# Fitting a minibinder to a clostridial endonuclease

The target is an endonuclease from Clostridia, or possibly one domain of it: MNKYFKKDNSYPNEAFIQFSIEKYFNDLGYEIDTLNQVDLIARKNDECWIVEAKGITSSVGLDFNTCLGQLIKSMKNDLSIYSIAVPKHIKYKRQCKLIPDYFRQLIKLHILLIDEKGDVTIIYPYDDISDKFLL

The starting design is an 81-residue minibinder: NDDEDDDEFTPGQIILMLEALKKYLKFIKKREKKSGVPSEETERKIKIIKKLAKELKKQAKKNNDPEIIELVEELIKKVDS

Co-folded model of the target and the binder:
């Protein structure tokens, strides 16, 4: 099982997404924690990010629902920044657009888009989804 | 411009959104109880939760999902109580 991850840690596998968000927050000076049940907790000053990451497998719809469900399960308060981290890919664009604007704004849902170079683009709760998927 | 016909909420997505709305309603009510004073911000957020619940109800009716319709109606009752 683990030995195949070394061969295929390429974009857009979940391992690539995970490494990309770890690097992103670490480079910005956040203290990261990957030992909890969520994929990443990043803390800096009073800011706390709770992040669930997902790559692309055979079914992006199932992957998206799994990621979102794991995030919602982790919600313990309304002070943290809740986020999903997904590939910057057309299938995830369609899934993200299904989330109503009011919902993203209510729960402060941030979406982290990871491209094939590992660069992170943030979709803030008030941002237009489609604008952020343009390269 | 229109590849959204198969982009309707699935029953699973509706349930996930309902779970999040229930959690945020609890967070908001807990904060109001701690302060002891109703606030305009709390009233606004509760109205947003109710609006979203009604929107999810419309989707559940389109999908002919009576069990999900019942779950949404229970959430709306909690908002109004």
């Amino acid at each position: 099982m683990n030995k195949y991850f070394k061969k295929d840690n390429s974009y857009p596998n979940e391992a690539f997404i995970q490494f990309s968000i770890e690097k992103y927050f670490n480079d910005l000076g956040y203290e990261i924690d990957t030992l909890n049940q969520v994929d990443l907790i990043a803390r800096k000053n009073d800011e706390c990010w709770i992040v669930e990451a997902k790559g692309i497998t055979s079914s992006v719809g199932l992957d998206f629902n799994t990621c979102l469900g794991q995030l919602i399960k982790s919600m313990k308060n309304d002070l943290s920044i809740y986020s999903i981290a997904v590939p910057k890919h057309i299938k995830y664009k369609r899934q993200c657009k299904l989330i109503p604007d009011y919902f993203r704004q209510l729960i402060k849902l941030h979406i982290l888009l990871i491209d094939e170079k590992g660069d992170v683009t943030i979709i803030y709760p008030y941002d237009d989804i489609s604008d952020k998927f343009l390269l | 411009n229109d590849d959204e016909d198969d982009d309707e909420f699935t029953p699973g997505q509706i349930i996930l959104m309902l779970e999040a709305l229930k959690k945020y309603l609890k967070f908001i009510k807990k904060r109001e109880k701690k302060s002891g004073v109703p606030s305009e911000e709390t009233e606004r957020k509760i109205k947003i939760i109710k609006k979203l619940a009604k929107e999810l109800k419309k989707q559940a009716k389109k999908n002919n999902d009576p069990e999900i319709i019942e779950l949404v109606e229970e959430l709306i009752k909690k908002v109004d109580s």

The site spans two stretches of the target. One runs from helical N65, G69 and I72 into a loop bearing M75, K76, N77 and D78. The other includes R94 and a largely hydrophobic patch formed by L98, P100, Y102, F103 and L106. Binder helix 2 reaches both stretches, while helix 3 and the loop before helix 2 meet the second.

All structures and binding outcomes here are computed, not measured. Each round changes the best design so far, called the template, and is compared with it. Changes always refer to binder residues.

## Round 1: L21V/K23I/I69V

Binder L21 rests on target F103, binder K23 hydrogen-bonds to the target backbone at I72, K73 and M75, and I69 in binder helix 4 has no steady contact. Is L21V/K23I/I69V worth making?

Result: Not for binding; no change is expected, and the template stays. V21 and I23 only graze the target, and V69 remains uninvolved. Isoleucine cannot replace the lysine's hydrogen bonds, which suggests they are dispensable here.

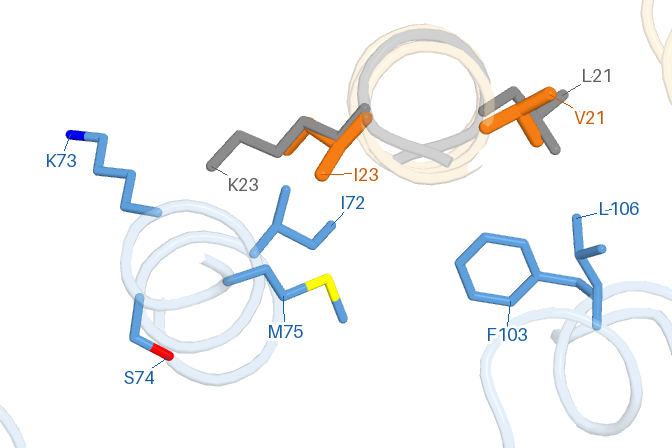
K23I and L21V near target I72, M75 and F103, with old side chains gray, new ones orange and target residues blue. Here and below, any dashes link polar atoms that lie close in one sampled model; the text follows the consensus of the predictions, so the two can differ.

## Round 2: A20S/L21M/L52V

Binder A20, L21 and L52 all touch target F103, with A20 also meeting target I72 and L52 meeting target P100 and Y102. How should A20S/L21M/L52V compare with the template?

Result: Binding is likely impaired, so the changes are dropped. S20 keeps the same partners, M21 adds target L106, and V52 retains only target Y102. A polar hydroxyl among hydrophobic side chains may be costly, though its effect is not isolated.

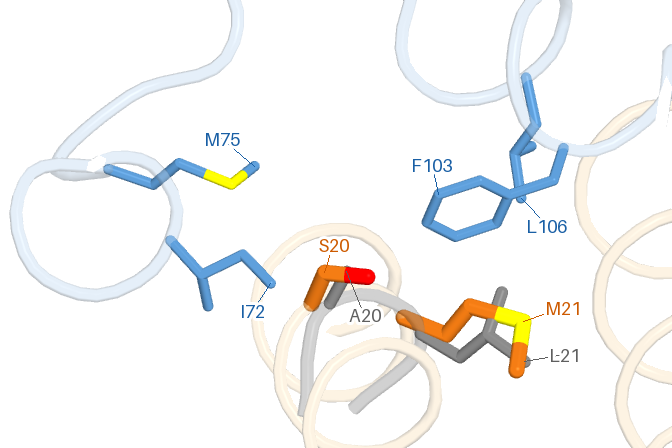
A20S and L21M beside target I72, M75, F103 and L106.

## Round 3: L16E/K51H/L52K

Binder L16 lies over target G69, K51 against target Y102, and L52 against target P100, Y102 and F103. Does L16E/K51H/L52K do anything to binding?

Result: Yes, it is predicted to weaken it greatly, and the template stands. No reliable bound arrangement emerges, so new contacts cannot be described. Replacing interface leucines with charged residues plausibly makes those positions hard to bury.

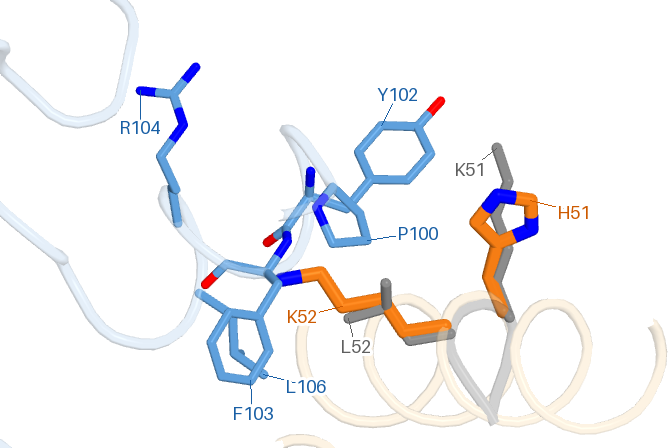
L52K and K51H laid onto the template's pose, near target P100, Y102 and F103.

## Round 4: L52T

From binder helix 3, L52 reaches target P100, Y102 and F103. Is L52T alone a gain or a loss for binding?

Result: Seemingly neither; the prediction is a wash, and leucine stays. The shorter threonine only brushes the same residues. Close packing at this position apparently contributes little.

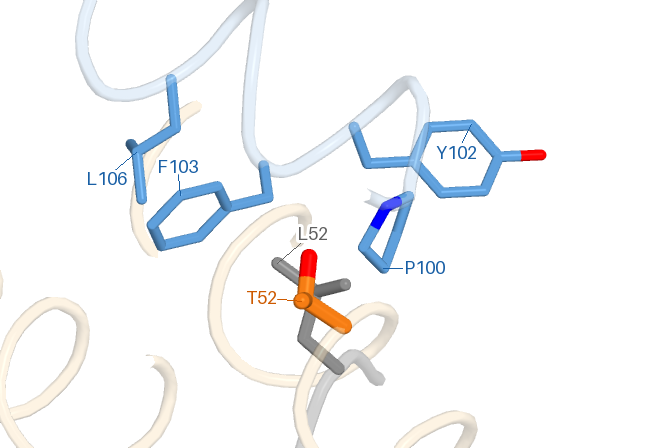
L52T opposite target P100, Y102 and F103.

## Round 5: L52A

L52A cuts the same leucine, which sits against target P100, Y102 and F103, back to a methyl group. Is that worthwhile?

Result: Not for binding, which is expected to stay about level, so the template is kept. A52 touches only target Y102, and binder K51 no longer rests on that ring. As with threonine, the position seems to tolerate a smaller, uncharged side chain.

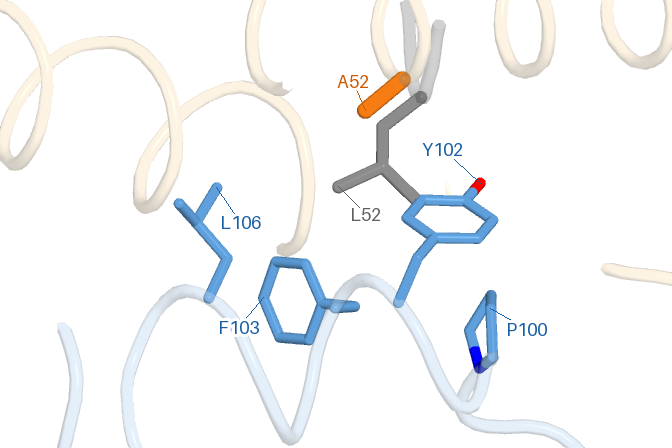
L52A with target P100, Y102 and F103.

## Round 6: F27T

F27 in binder helix 2 lies along the target loop from M75 to D78. What is the expected outcome of F27T?

Result: Likely weaker binding than the template, which keeps its phenylalanine. T27 reaches only target N77 and D78, and binder K23 loses its hydrogen bond to the backbone of target K73. The broad ring probably covers the loop in a way threonine cannot.

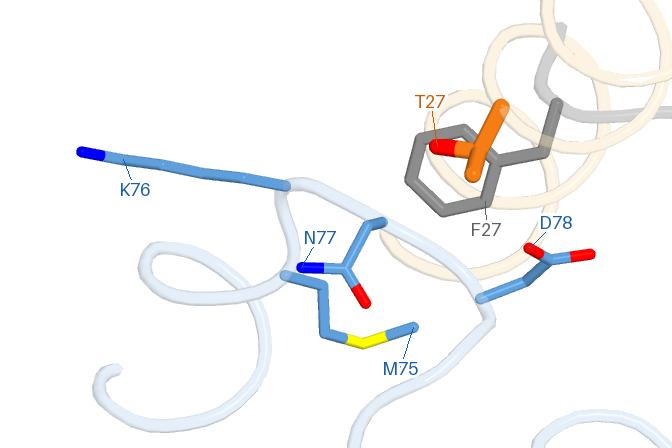
F27T beside target M75, K76, N77 and D78.

## Round 7: D3Q/D7Q/F27K

Binder D3 skims target R94, D7 forms a salt bridge with that arginine and touches target L98, and F27 covers the target's M75–D78 loop. Does D3Q/D7Q/F27K affect binding at all?

Result: Yes, predicted binding drops sharply, and the variant is discarded. It cannot be placed on the target with confidence. Removing negative charge near target R94 and taking the ring off the loop could both contribute.

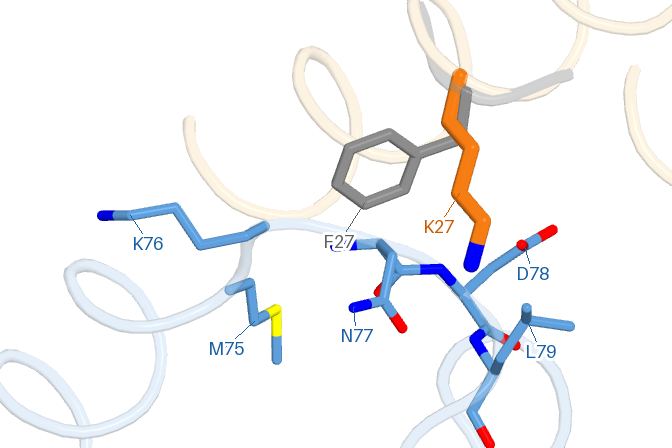
F27K laid onto the template's pose, alongside target M75 through L79.

## Round 8: D7F

D7, in the binder loop before helix 2, pairs with target R94 and leans on target L98. Would D7F count as a gain or a loss?

Result: A large predicted loss, so aspartate stays. There is no dependable pose to inspect. A bulky ring may fit poorly or alter the shape of the binder loop, so the missing salt bridge need not be the cause.

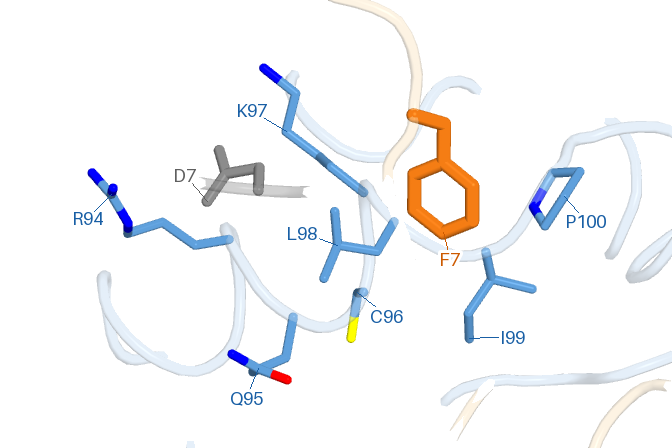
D7F laid onto the template's pose, near target R94, L98 and P100.

## Round 9: Y24I

Y24 in binder helix 2 contacts target M75, D78, L106 and I107, and hydrogen-bonds to the backbone of I107. Is Y24I worth a try?

Result: Probably, yes. A gain in binding is predicted, and Y24I enters the template. I24 keeps target M75, D78 and L106, while binder K45 gains a salt bridge with target D78 and a hydrogen bond to its backbone. The smaller side chain may let that pair come together, outweighing the contacts lost between binder F9 and target L98 and between binder L21 and target F103.

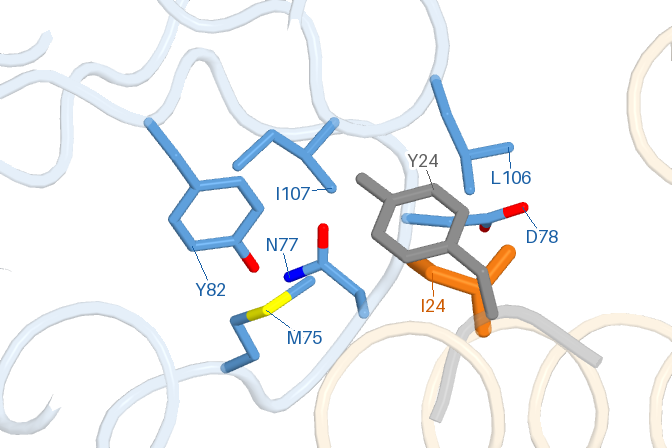
Y24I among target M75, D78, L106 and I107.

## Round 10: D6E/I48L/L52V

In the new template, binder I48 touches target Y102 and L106, L52 touches target P100, Y102 and F103, and binder D6 has no lasting contact. How is D6E/I48L/L52V expected to fare?

Result: Binding is likely improved, and all three changes join Y24I in the template. L48 adds target Q105, V52 keeps target Y102 and F103, and E6 stays clear. Binder F9, M17 and E55 pick up target L98, I99 and P100, respectively. Helix 3 may now sit more snugly on the hydrophobic patch, but no single change can take the credit.

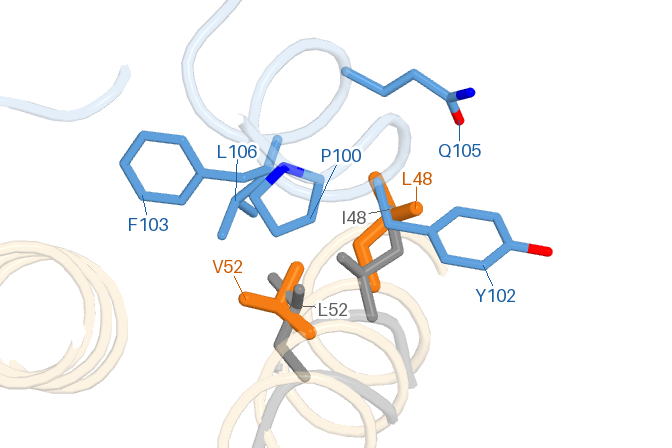
L52V and I48L facing target P100, Y102, F103, Q105 and L106.

## Round 11: L48Q

Binder L48 now nestles against target Y102, Q105 and L106. Does L48Q make any difference to binding?

Result: Yes, it is computed to weaken it severely, and leucine is retained. Q48 makes only glancing contact with those residues. Glutamine is similar in size, so its polar amide is the likely mismatch with this mostly nonpolar surface.

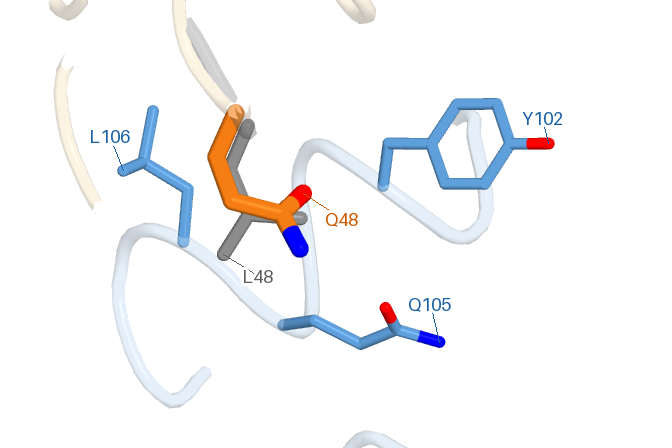
L48Q next to target Y102, Q105 and L106.

## Round 12: F9E/F27V/L48R

Binder F9 rests on target L98 and P100, F27 on target K76, N77 and D78, and L48 on target Y102, Q105 and L106. Is F9E/F27V/L48R a gain or a loss?

Result: Seemingly a heavy loss in predicted binding, leaving the template as it is. E9 and V27 have no steady hold on the target, and binder D7 loses its salt bridge. R48 touches target L106 and hydrogen-bonds to target Y126, which apparently cannot make up for hydrophobic packing lost across the site.

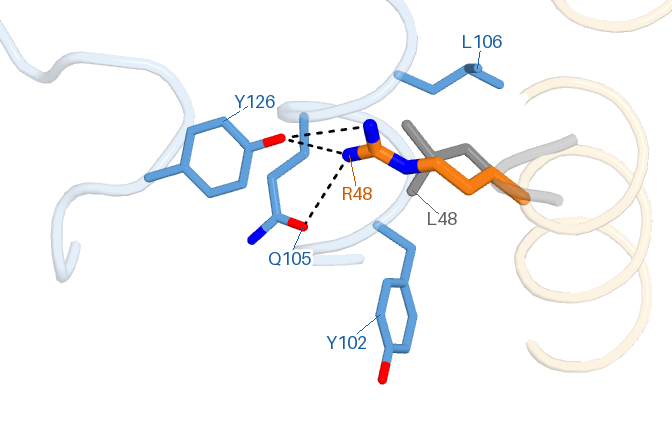
L48R with target Y102, Q105, L106 and Y126.

## Round 13: I24Q

Binder I24 currently touches target M75 and L106. Would I24Q pay off?

Result: Not in binding; no change is expected, and isoleucine stays. Q24 meets target D78, L106 and I107, while binder A20 and F27 take up contact with target M75. Since glutamine does about as well as isoleucine, the earlier gain here may owe more to shedding tyrosine's bulk than to hydrophobicity.

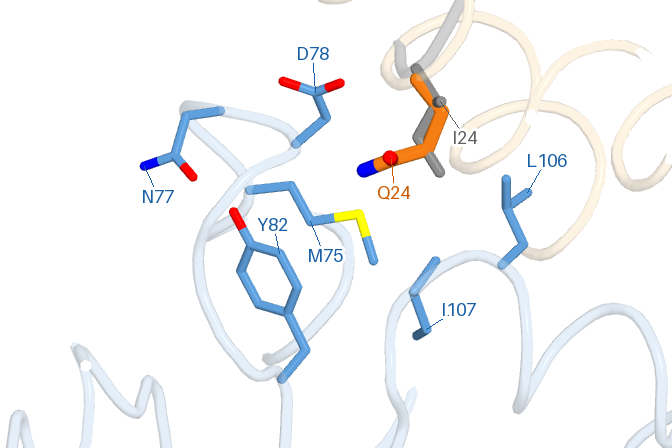
I24Q near target M75, D78, L106 and I107.

## Round 14: E19Y/L48T/I49W

Binder E19 leans on target I72, L48 on target Y102, Q105 and L106, and I49 on target L106. Where should E19Y/L48T/I49W stand relative to the template?

Result: Binding is likely impaired, and the changes are not kept. Y19 adds target K73, T48 loses target Y102, and W49 stays on target L106. The binder shifts, breaking its D7 salt bridge and the hydrogen bond from its Q13 to target N65. The larger rings may displace it, or threonine may anchor it less well.

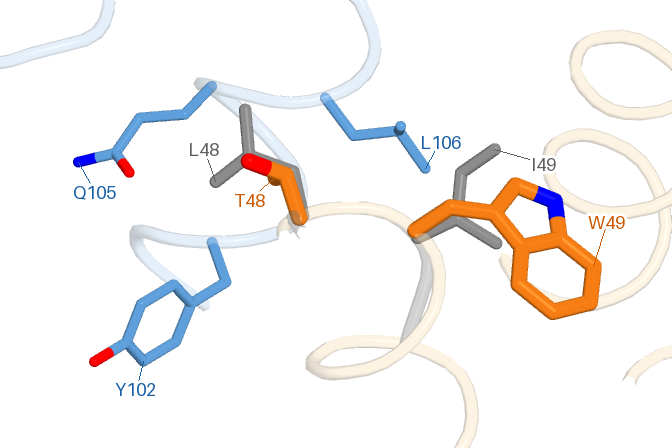
L48T and I49W beside target Y102, Q105 and L106.

## Round 15: E4D

E4 in binder helix 1 makes only faint contact with target R94. Does E4D do anything to binding?

Result: Not really; it is predicted to be neutral and is not adopted. D4 has no steady contact, and the salt bridge between binder D7 and target R94 disappears. That bridge therefore seems inessential in this template, hinting that D7F disturbs more than a charge pair.

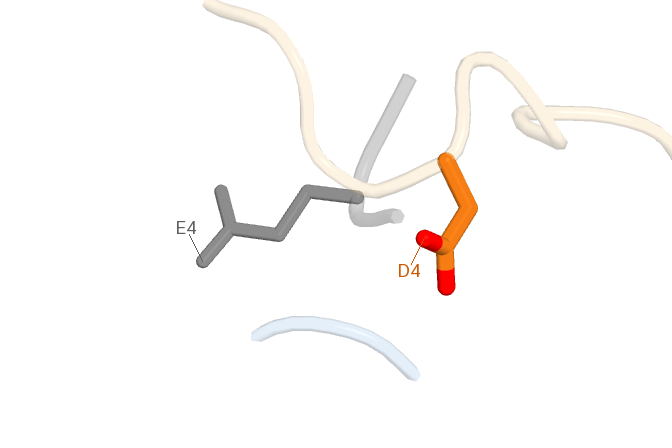
E4D with the old binder laid onto the new pose and no target residue close enough to draw.

## Round 16: E8F/L48K/E55D

Binder E8 brushes target L98, L48 sits on target Y102, Q105 and L106, and E55 touches target P100. Does E8F/L48K/E55D look like a gain or a loss?

Result: A large loss is predicted, so the template holds. F8 still only brushes target L98, K48 skims target Q105 and L106, and D55 hydrogen-bonds to target Y102. Binder K45 loses its backbone hydrogen bond and ends up near the like charge of target K108. Lysine probably suits position 48 poorly, as glutamine does, although the other changes may contribute.

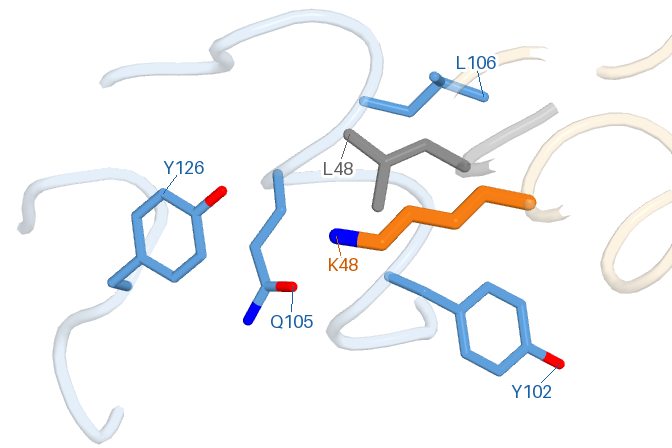
L48K near target Y102, Q105, L106 and Y126.

## Round 17: L48D

L48D puts an aspartate where the binder's leucine meets target Y102, Q105 and L106. Is it worth making?

Result: Probably not; binding is predicted to fall steeply, and leucine remains. D48 keeps just a marginal contact with target L106, and binder E55 leaves target P100. A short, charged side chain presumably covers little of the patch and is costly to pull out of water.

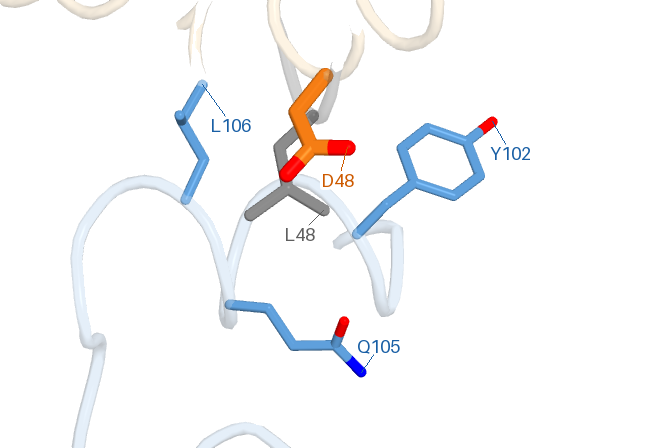
L48D opposite target Y102, Q105 and L106.

## Round 18: K47A

Binder K47 neighbors L48 in helix 3 but has no consistent contact with the target. What is expected of K47A?

Result: Binding is likely comparable to the template, which goes unchanged. A47 does not engage the target either, which probably explains the lack of effect.

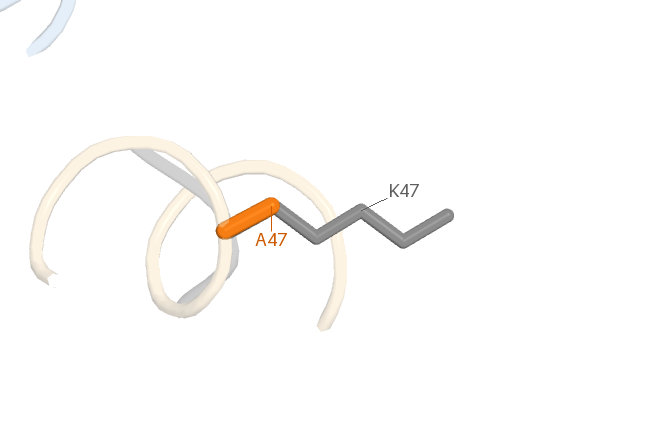
K47A, with no target residue near enough to be shown.

## Round 19: R31Y/K51I/V52A

Binder R31 forms a salt bridge with target D78, K51 rests on target Y102, and V52 touches target Y102 and F103. Does R31Y/K51I/V52A alter binding?

Result: Yes, modelled binding is far weaker, and the changes are dropped. Y31 has no stable contact, while I51 and A52 touch only target Y102. Binder K45 loses its hydrogen bond to the backbone of target D78 and approaches target K108. Since alanine at 52 is tolerated in round 5, disruption around D78 is a plausible cause, though not an isolated one.

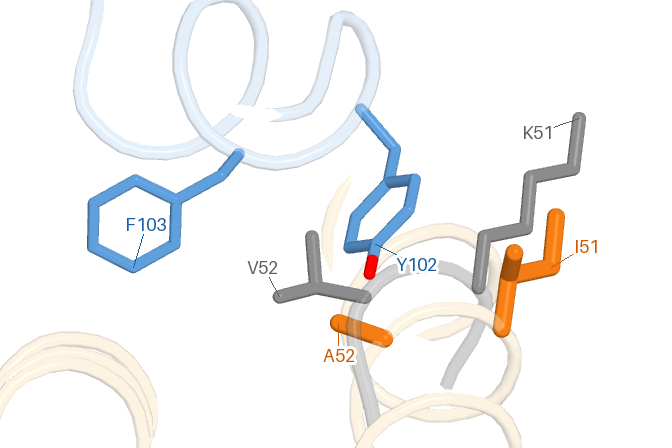
V52A and K51I beside target Y102 and F103.

## The final design and what this target wants

The best design carries D6E/Y24I/I48L/L52V and is predicted to bind far better than the start: NDDEDEDEFTPGQIILMLEALKKILKFIKKREKKSGVPSEETERKIKLIKKVAKELKKQAKKNNDPEIIELVEELIKKVDS

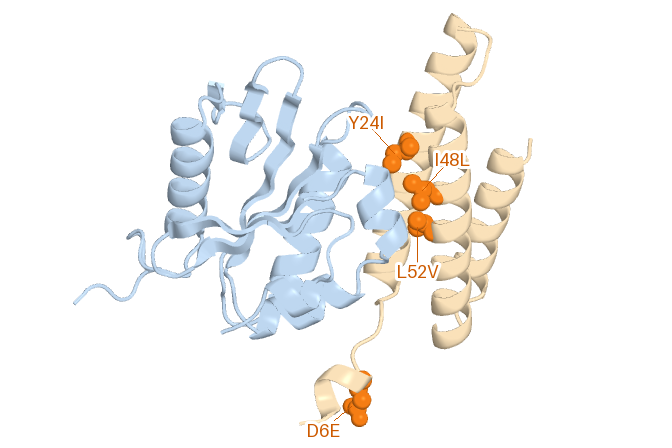
The final complex, with the target pale blue, the binder pale orange and side chains that differ from the start as orange spheres.

The predictions most clearly favor leucine at binder position 48, against target Y102, Q105 and L106. Glutamine or aspartate alone is very costly there, and every combination placing a polar or charged residue there also loses. At binder position 27, they favor a broad phenylalanine ring over the target's K76–D78 loop. At position 24, they prefer isoleucine to the bulkier tyrosine, with glutamine about as good.

Around these positions, the favored design pairs binder R31 and K45 with target D78, and sets nonpolar binder F9, M17, A20 and I49 against the target's hydrophobic surface, though none of these is tested alone. Binder position 7 is best left as aspartate, even though its salt bridge appears dispensable. There is more freedom at position 52, which accepts small uncharged residues, and at positions 4 and 47, which scarcely engage the target.

Overall, the predictions favor keeping charge off the binder's hydrophobic contacts, avoiding a bulky ring at position 7, and preserving both the aromatic cover and the positive partners for the target loop around D78.